Mutating an antibody Fv against a DUF4248 domain-containing protein

The target was a DUF4248 domain-containing protein from Bacteroidota.

Target sequence: MNTQNLTVKRPITIRPASIKELADMYEMDRKTMARWLKPHVERIGERIGWYYNVRQMEIIFEVLGFPPCMDNP

Starting Fv, numbered sequentially along each chain: VH: DVQLVESGGGLVQPGGSRKLSCAASGFTFSSHSMHWVRQAPEMGLEWVAYISKGGRMKYYGDTVKGRFTISRDNPKNTLFLQMTSLRSEDTAMYYCARDDDSDDDDLYPMDYWGQGTSVTVSS VL: NIMLTQSPSSLAVSAGERVTMSCKSTQSLLFEEDNKNLLAWYQQKPGQSPKLLIYWASTRDSGVPDRFTGSGSGTDFTLTINSVQPEDLAVYYCHQHLFLSTFGGGTKLEIK

Predicted structure:
Amino acid sequence: MNTQNLTVKRPITIRPASIKELADMYEMDRKTMARWLKPHVERIGERIGWYYNVRQMEIIFEVLGFPPCMDNP
Amino acid sequence: DVQLVESGGGLVQPGGSRKLSCAASGFTFSSHSMHWVRQAPEMGLEWVAYISKGGRMKYYGDTVKGRFTISRDNPKNTLFLQMTSLRSEDTAMYYCARDDDSDDDDLYPMDYWGQGTSVTVSS
Amino acid sequence: NIMLTQSPSSLAVSAGERVTMSCKSTQSLLFEEDNKNLLAWYQQKPGQSPKLLIYWASTRDSGVPDRFTGSGSGTDFTLTINSVQPEDLAVYYCHQHLFLSTFGGGTKLEIK
Repeated sequence: MNTQNLTVKRPITIRPASIKELADMYEMDRKTMARWLKPHVERIGERIGWYYNVRQMEIIFEVLGFPPCMDNP
Repeated sequence: DVQLVESGGGLVQPGGSRKLSCAASGFTFSSHSMHWVRQAPEMGLEWVAYISKGGRMKYYGDTVKGRFTISRDNPKNTLFLQMTSLRSEDTAMYYCARDDDSDDDDLYPMDYWGQGTSVTVSS
Repeated sequence: NIMLTQSPSSLAVSAGERVTMSCKSTQSLLFEEDNKNLLAWYQQKPGQSPKLLIYWASTRDSGVPDRFTGSGSGTDFTLTINSVQPEDLAVYYCHQHLFLSTFGGGTKLEIK
């Protein structure tokens, strides 16, 4: 394998996040983030307490695209 | 007073490029998401692009996706729209518009619009 | 994707008459956390940029005359002008800001 042609990608580590943490990742306030998630709530599901679990975060990234901190920075 | 001033329009050939600017004053520019909205002659309003307050989240309408790039320079209070591969159907008045302030509990729509800058794509 | 359909596309009335126009959304615009419908109405007079008229379906922006009344909820919304004035000649657009931004096709109001 030619190592000069291989781009080593870090594993994407998806962690549970609060809506505030998620909003910060997308450069939005909490209400804007909640508003943008609302059309997708059937797929995402409701928050458990104040945060989304890993599965929910995966779906959020699928429907909204990856935030800048995860989009191969 | 809140003020938004678009510039950079004019006549351009099909397939050409043009970069629009929007100068903002009278508010904390970096605290607001921004939009571009356009209006072809005798037609309705069409949303073109959105940019987050930090400038890293960008979304586009289907008709311009892949051809237009929205950007911002927060220290200079300036919003941009880079247009490429221009077509006759891109002929329109282009407005910049301010979105809601993220620090507020209220969810206001686009509340201030500029006067617009005209782009004409003609052979 | 949230789409907005306005009707009628145009109408002409005499000054002093009452007019209504409709905006329908393909999905509910009610943001339940705040109990607000994220639907706005914009007025665009000839040669001018759009101006915010109504927000949250029924709240008038500052300086908007009380003859303008917004109503409706969920997917069905109405703008009413109770006694049309000559200066109300404009195109009226509904707009959703629940997710991204969508405008209706507009309703053109003419004064006979």

Every structure and every effect on binding described here came from computation, not from experiment.

The first mutant carried glycine in place of VH Asp99, in CDR-H3. The starting Fv had no reliable pose on the target, so the aspartate had no known partners. With this mutation, predicted affinity held about steady. The glycine made no consistent contact with the target, and the starting Fv remained the parent sequence.

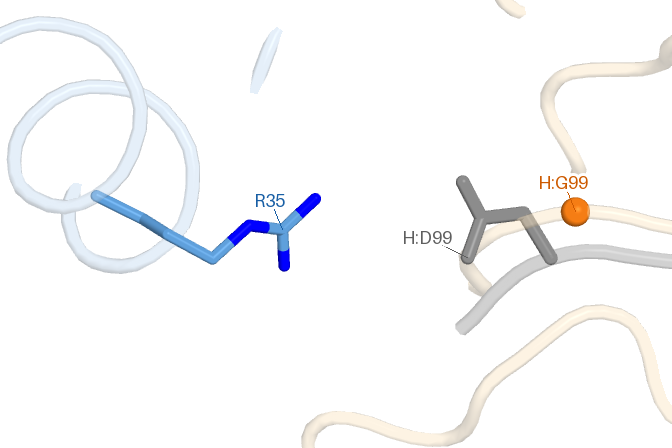
Glycine in place of VH Asp99, with target Arg35; in the close-ups, old side chains are gray, new ones orange and target residues blue. The close-ups each come from a single predicted structure, whose polar contacts are dashed; the text counts only contacts that most of the models share.

The next mutant combined leucine in place of VL Phe31, in CDR-L1, with asparagine in place of VL Leu98, in CDR-L3. Again, neither old residue could be assigned contacts. Applied to the parent sequence, the pair disfavored predicted binding and was dropped. The mutant also lacked a reliable pose. Both mutations removed nonpolar surface, which may have mattered, but their effects could not be separated.

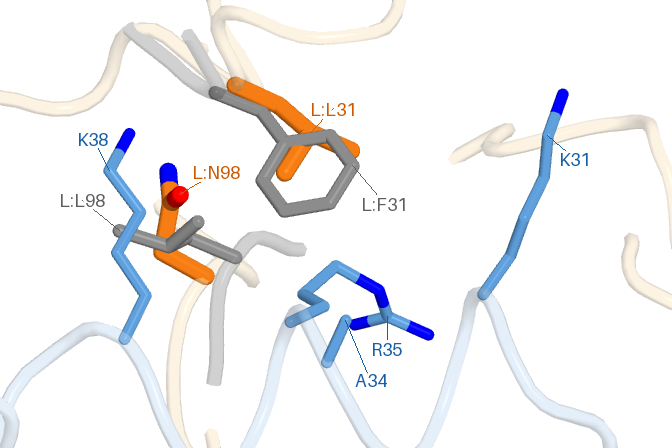
Leucine in place of VL Phe31 and asparagine in place of VL Leu98, with target Lys31, Ala34, Arg35 and Lys38.

Another pair put lysine in place of VH Asp104, in CDR-H3, and phenylalanine in place of VL Leu98, both still without defined partners. According to the model, these mutations increased binding, and the mutant became the parent sequence. A pose now emerged in which VL Phe98 lay against target Arg35, Lys38 and Pro39 and formed a backbone hydrogen bond with Arg35. VH Lys104 made no consistent contact. An aromatic ring suits proline and the long aliphatic stems of basic residues, although this mutant alone could not establish which mutation helped.

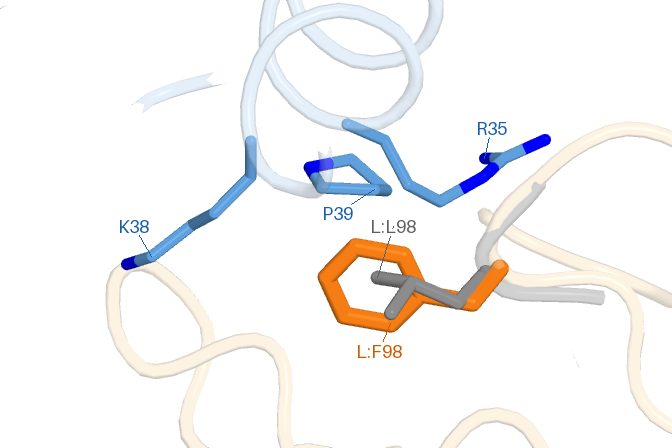
Phenylalanine in place of VL Leu98, with target Arg35, Lys38 and Pro39.

Glycine was then tried in place of VH Tyr59, a CDR-H2 residue that rested on target Trp36 and hydrogen-bonded to the backbone of target Leu64. Predicted binding worsened, and the tyrosine was kept. The mutant could no longer be placed with confidence. Glycine offers neither a ring nor a hydroxyl, so it probably cost both the packing and the polar link.

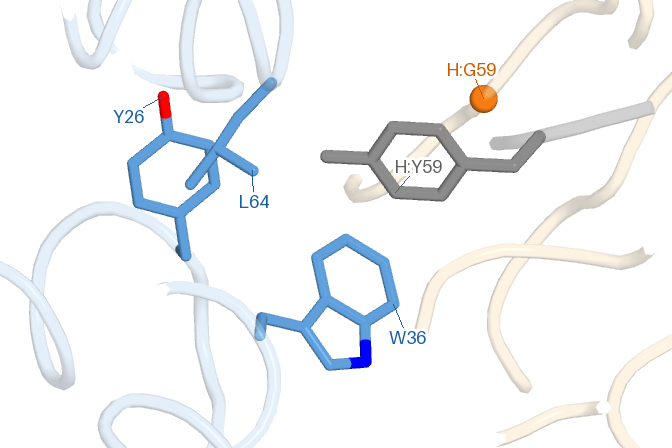
Glycine in place of VH Tyr59, with target Tyr26, Trp36 and Leu64.

In CDR-L1, phenylalanine was put in place of VL Leu38, which touched target Arg35. Predicted affinity rose sharply, and this mutant became the parent sequence. The ring also lay against Arg35, and VL Phe99 gained contact with target His40. Meanwhile, VH Ser52, Gly55 and Arg56 lost hydrogen bonds to target Glu27. A flat ring can stack against arginine's charged guanidinium group in a way that leucine cannot, which may have outweighed those losses.

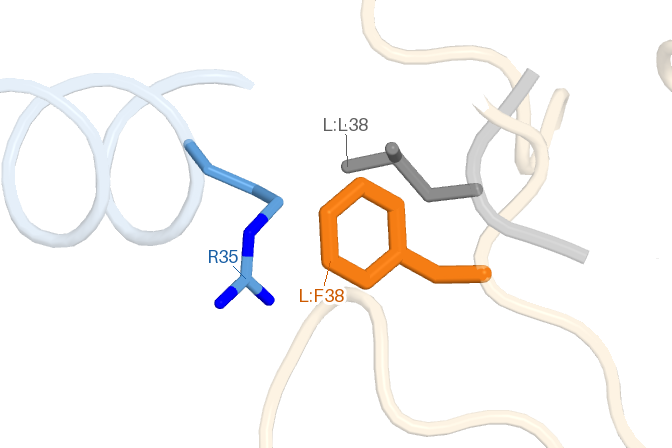
Phenylalanine in place of VL Leu38, with target Arg35.

Histidine was next placed at VL Phe99, the CDR-L3 residue that met target Trp36, Pro39, His40 and Leu64. The mutation disfavored computed binding and was not kept. Histidine still touched Trp36 and Pro39 and made a hydrogen bond to His40, but it no longer reached Leu64. New contacts elsewhere, including a hydrogen bond from VH Ser52 to target Glu27, did not compensate. This largely nonpolar patch seemed to prefer the larger, more hydrophobic ring.

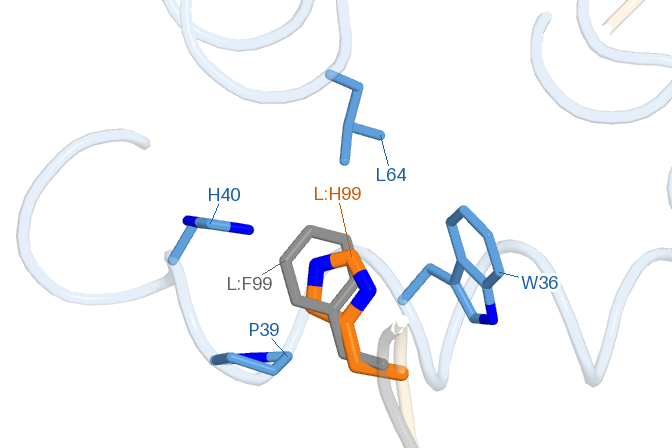
Histidine in place of VL Phe99, with target Trp36, Pro39, His40 and Leu64.

Leucine was restored in place of VL Phe98, whose partners were target Arg35, Lys38 and Pro39. In the model, binding decreased greatly, so the phenylalanine stayed. Leucine still touched Arg35 and Lys38 but lost Pro39 and the backbone hydrogen bond to Arg35, and neighboring VL Phe99 lost target His40. This reversal isolated the value of Phe98, whose ring probably helped seat the whole loop.

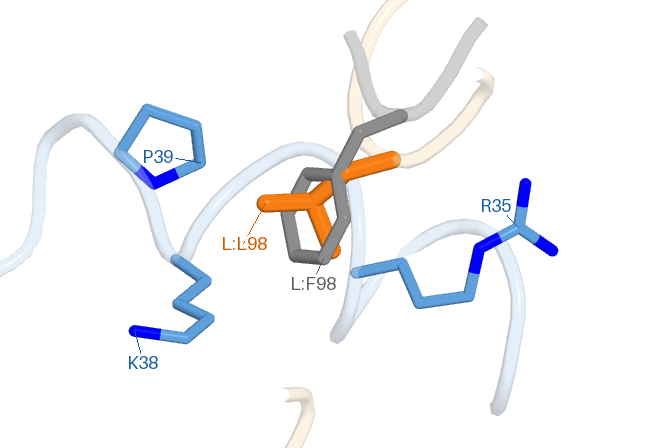
Leucine in place of VL Phe98, with target Arg35, Lys38 and Pro39.

Lysine was tried in place of VH Asp105, in CDR-H3. The aspartate touched target Asp29 and formed a backbone hydrogen bond with it, although the two carried the same charge. Predicted binding worsened, and the mutation was discarded. The pose shifted, leaving the lysine without a consistent partner. CDR-H2 gained hydrogen bonds to target Glu27, but VH Met57 left target Pro68 and VL Glu33 lost its salt bridge to target Arg30. Removing the repulsion apparently did not repay the disturbance to other contacts.

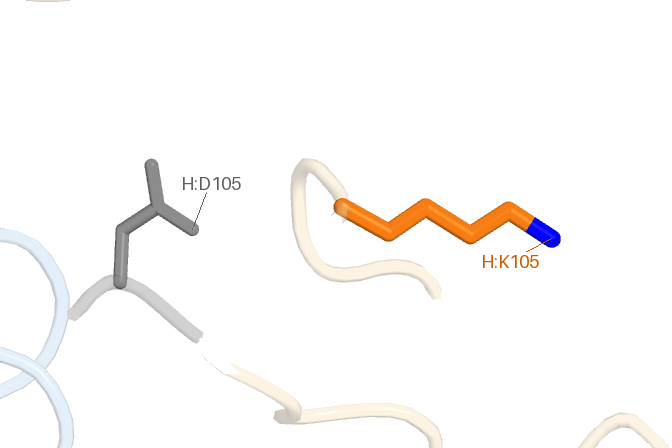
Lysine in place of VH Asp105, with the old binder laid onto the new pose and no target residue close enough to draw.

Back in CDR-H2, serine was put in place of VH Met57, which packed against target Tyr26 and Pro68. Predicted affinity fell, and the methionine was retained. Serine hydrogen-bonded to the backbone of Tyr26 but gave up the packing, and VH Tyr59 lost its hydrogen bond to target Leu64. A short polar side chain was probably a poor substitute for a long nonpolar one against these rings.

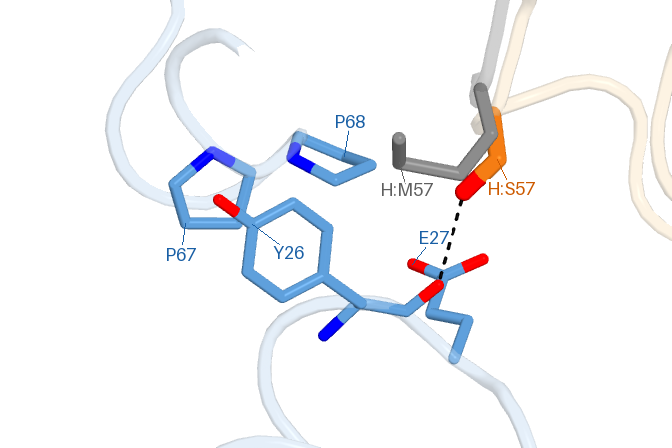
Serine in place of VH Met57, with target Tyr26, Glu27, Pro67 and Pro68.

The following mutant had tryptophan in place of VL Asp34, a CDR-L1 residue salt-bridged to target Lys31. Applied to the parent sequence, it weakened predicted binding and was set aside. The indole lay against Lys31 but could not pair with its charge. The salt bridge from VL Glu33 to target Arg30 and the contact of VH Met57 with target Pro68 also disappeared, while CDR-H2 again gained hydrogen bonds to target Glu27. Charge pairing seemed more useful here than bulk.

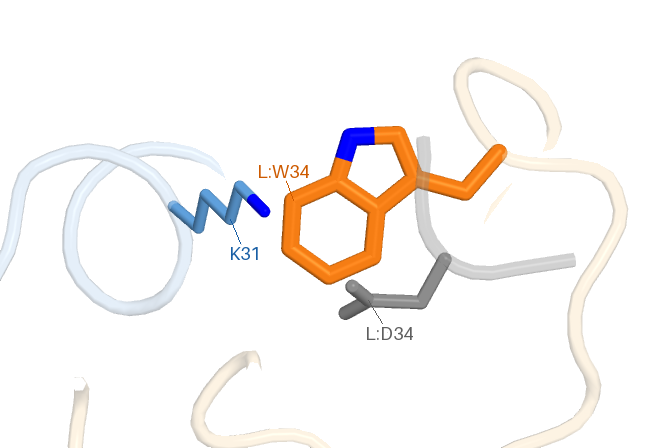
Tryptophan in place of VL Asp34, with target Lys31.

Aspartate was then tried in place of VH Met57, the partner of target Tyr26 and Pro68. According to the model, binding decreased markedly, and the parent sequence was unchanged. No reliable pose remained. Like serine, aspartate is short and polar, and the added cost of desolvating a charge beside nonpolar rings may explain why it fared so poorly.

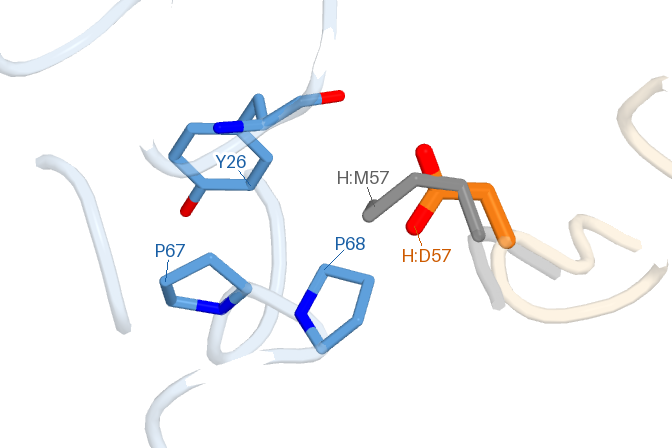
Aspartate in place of VH Met57, with target Tyr26, Pro67 and Pro68.

In CDR-L3, isoleucine was put in place of VL Leu100, which rested on target Trp36. Predicted binding worsened, and the leucine stayed. Isoleucine touched the same tryptophan, so the contacts did not explain the loss. Its branch lies closer to the backbone and may have fitted less well.

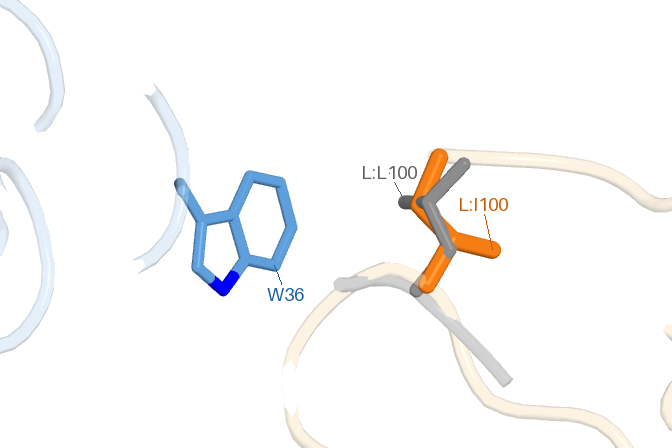
Isoleucine in place of VL Leu100, with target Trp36.

Glycine was tried in place of VL Phe98, removing the ring that covered target Arg35, Lys38 and Pro39. Predicted affinity fell steeply, and the mutation was rejected. The Fv no longer had a well-defined pose. Together with the leucine mutant, this suggested that the position served as an anchor and needed a large, flat side chain.

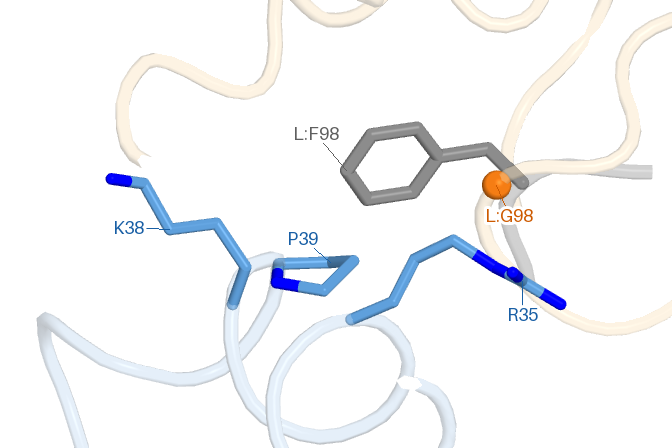
Glycine in place of VL Phe98, with target Arg35, Lys38 and Pro39.

In CDR-L1, tyrosine was put in place of VL Glu33, which formed a salt bridge with target Arg30. The mutation disfavored modelled binding, so the glutamate was kept. Tyrosine found no lasting contact with the target. As at VL Asp34, an aromatic ring apparently could not make up for a lost charge pair.

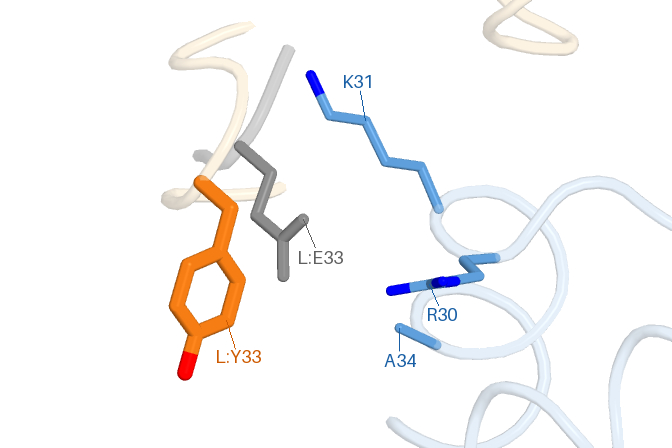
Tyrosine in place of VL Glu33, with target Arg30, Lys31 and Ala34.

Phenylalanine was next tried in place of VL Leu100, against target Trp36. In the model, binding decreased greatly, and the leucine was again retained. The ring still touched Trp36, and CDR-H2 gained contacts with target Glu27 and Pro67, so the contacts gave no clear reason. Since isoleucine had also fared worse, this spot may have been sensitive to shape as well as hydrophobicity.

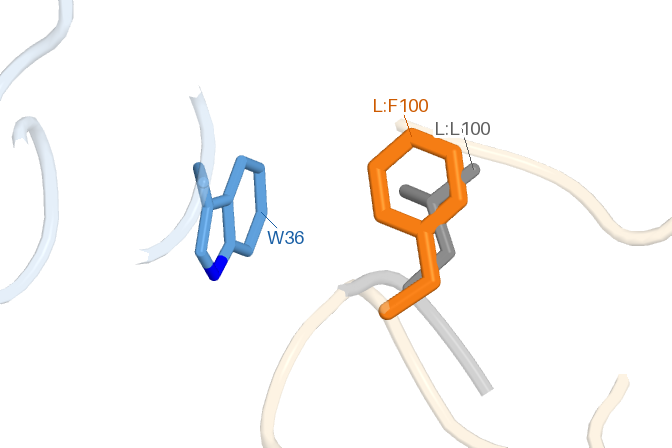
Phenylalanine in place of VL Leu100, with target Trp36.

Aspartate was restored in place of VH Lys104, which only grazed target Asp29. Predicted binding held about level, and the parent sequence kept its lysine. The aspartate lay against Asp29, bringing like charges together at no evident net cost. The position thus seemed tolerant of either charge, and the earlier gain from the paired mutations was most likely due to VL Phe98.

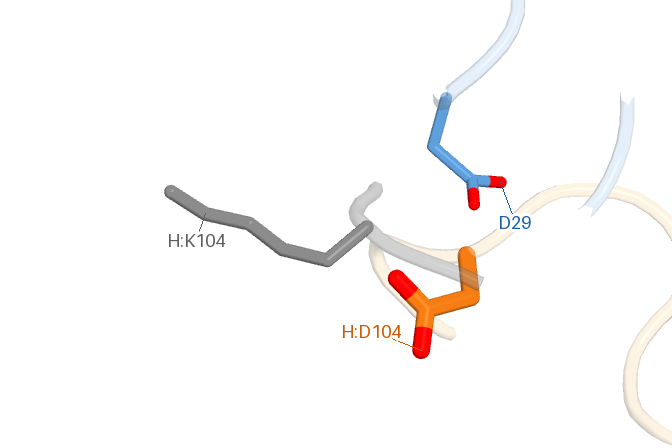
Aspartate in place of VH Lys104, with target Asp29.

Tryptophan was put in place of VH Asp106, a CDR-H3 residue that touched target Thr32 and formed a salt bridge with target Arg35. Predicted affinity rose, and the mutation was adopted. The tryptophan packed against target Thr32 and Trp36 and made a backbone hydrogen bond with Arg35. VL Phe98 gained a backbone hydrogen bond with Trp36, VH Lys104 settled against target Asp29, and VH Asp105 no longer sat close to that like charge. Broader packing and these adjustments probably outweighed the lost salt bridge.

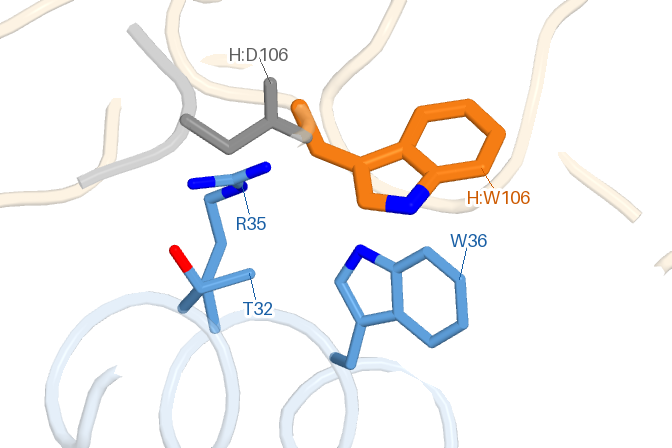
Tryptophan in place of VH Asp106, with target Thr32, Arg35 and Trp36.

This mutant was the best design overall, differing from the start by VH Lys104 and Trp106 and VL Phe38 and Phe98. It was predicted to bind far better than the starting Fv, although its modelled interface was only moderately confident.

Final Fv: VH: DVQLVESGGGLVQPGGSRKLSCAASGFTFSSHSMHWVRQAPEMGLEWVAYISKGGRMKYYGDTVKGRFTISRDNPKNTLFLQMTSLRSEDTAMYYCARDDDSDKDWLYPMDYWGQGTSVTVSS VL: NIMLTQSPSSLAVSAGERVTMSCKSTQSLLFEEDNKNFLAWYQQKPGQSPKLLIYWASTRDSGVPDRFTGSGSGTDFTLTINSVQPEDLAVYYCHQHFFLSTFGGGTKLEIK

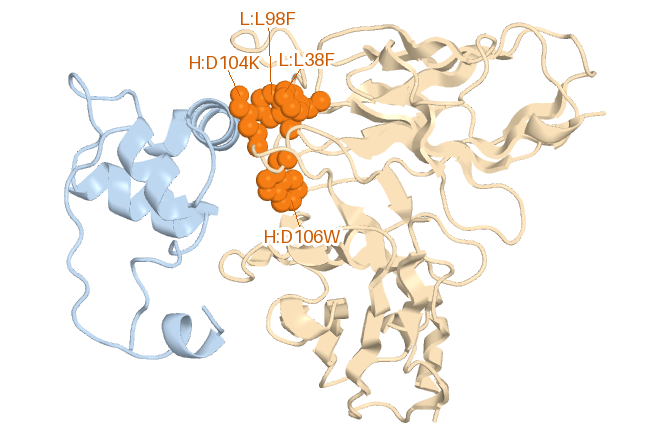
The final complex, with the target pale blue, the Fv pale orange and the side chains that differ from the start shown as orange spheres.

The predictions favored a binder that surrounded the helical target residues Arg35 and Trp36, and nearby Pro39, with aromatic side chains. The best-supported choices were phenylalanine at VL 38, 98 and 99, tryptophan at VH 106 and tyrosine at VH 59, with leucine at VL 100. VL Phe31 also lay against target Lys31, Ala34, Arg35 and Lys38, but was never mutated alone. Around this core, the model favored acidic residues at VL 33 and 34 for target Arg30 and Lys31, and the long nonpolar VH Met57 for target Tyr26 and Pro68. Salt bridges from VL Glu32 to target Lys38 and from VH Arg56 to target Glu27 were present but untested, while VH 104 accepted either charge.

The predictions argued against shrinking the aromatic anchors, placing polar residues at VH 57 or VL 99, reshaping VL Leu100 or reversing the charge of VH Asp105. Extra hydrogen bonds to target Glu27 did not rescue mutants that gave up contacts elsewhere. Trading an acidic residue for an aromatic one was favored at VH 106, where the ring reached target Trp36, but not at VL 33 or 34, where the charge pairs appeared to matter more.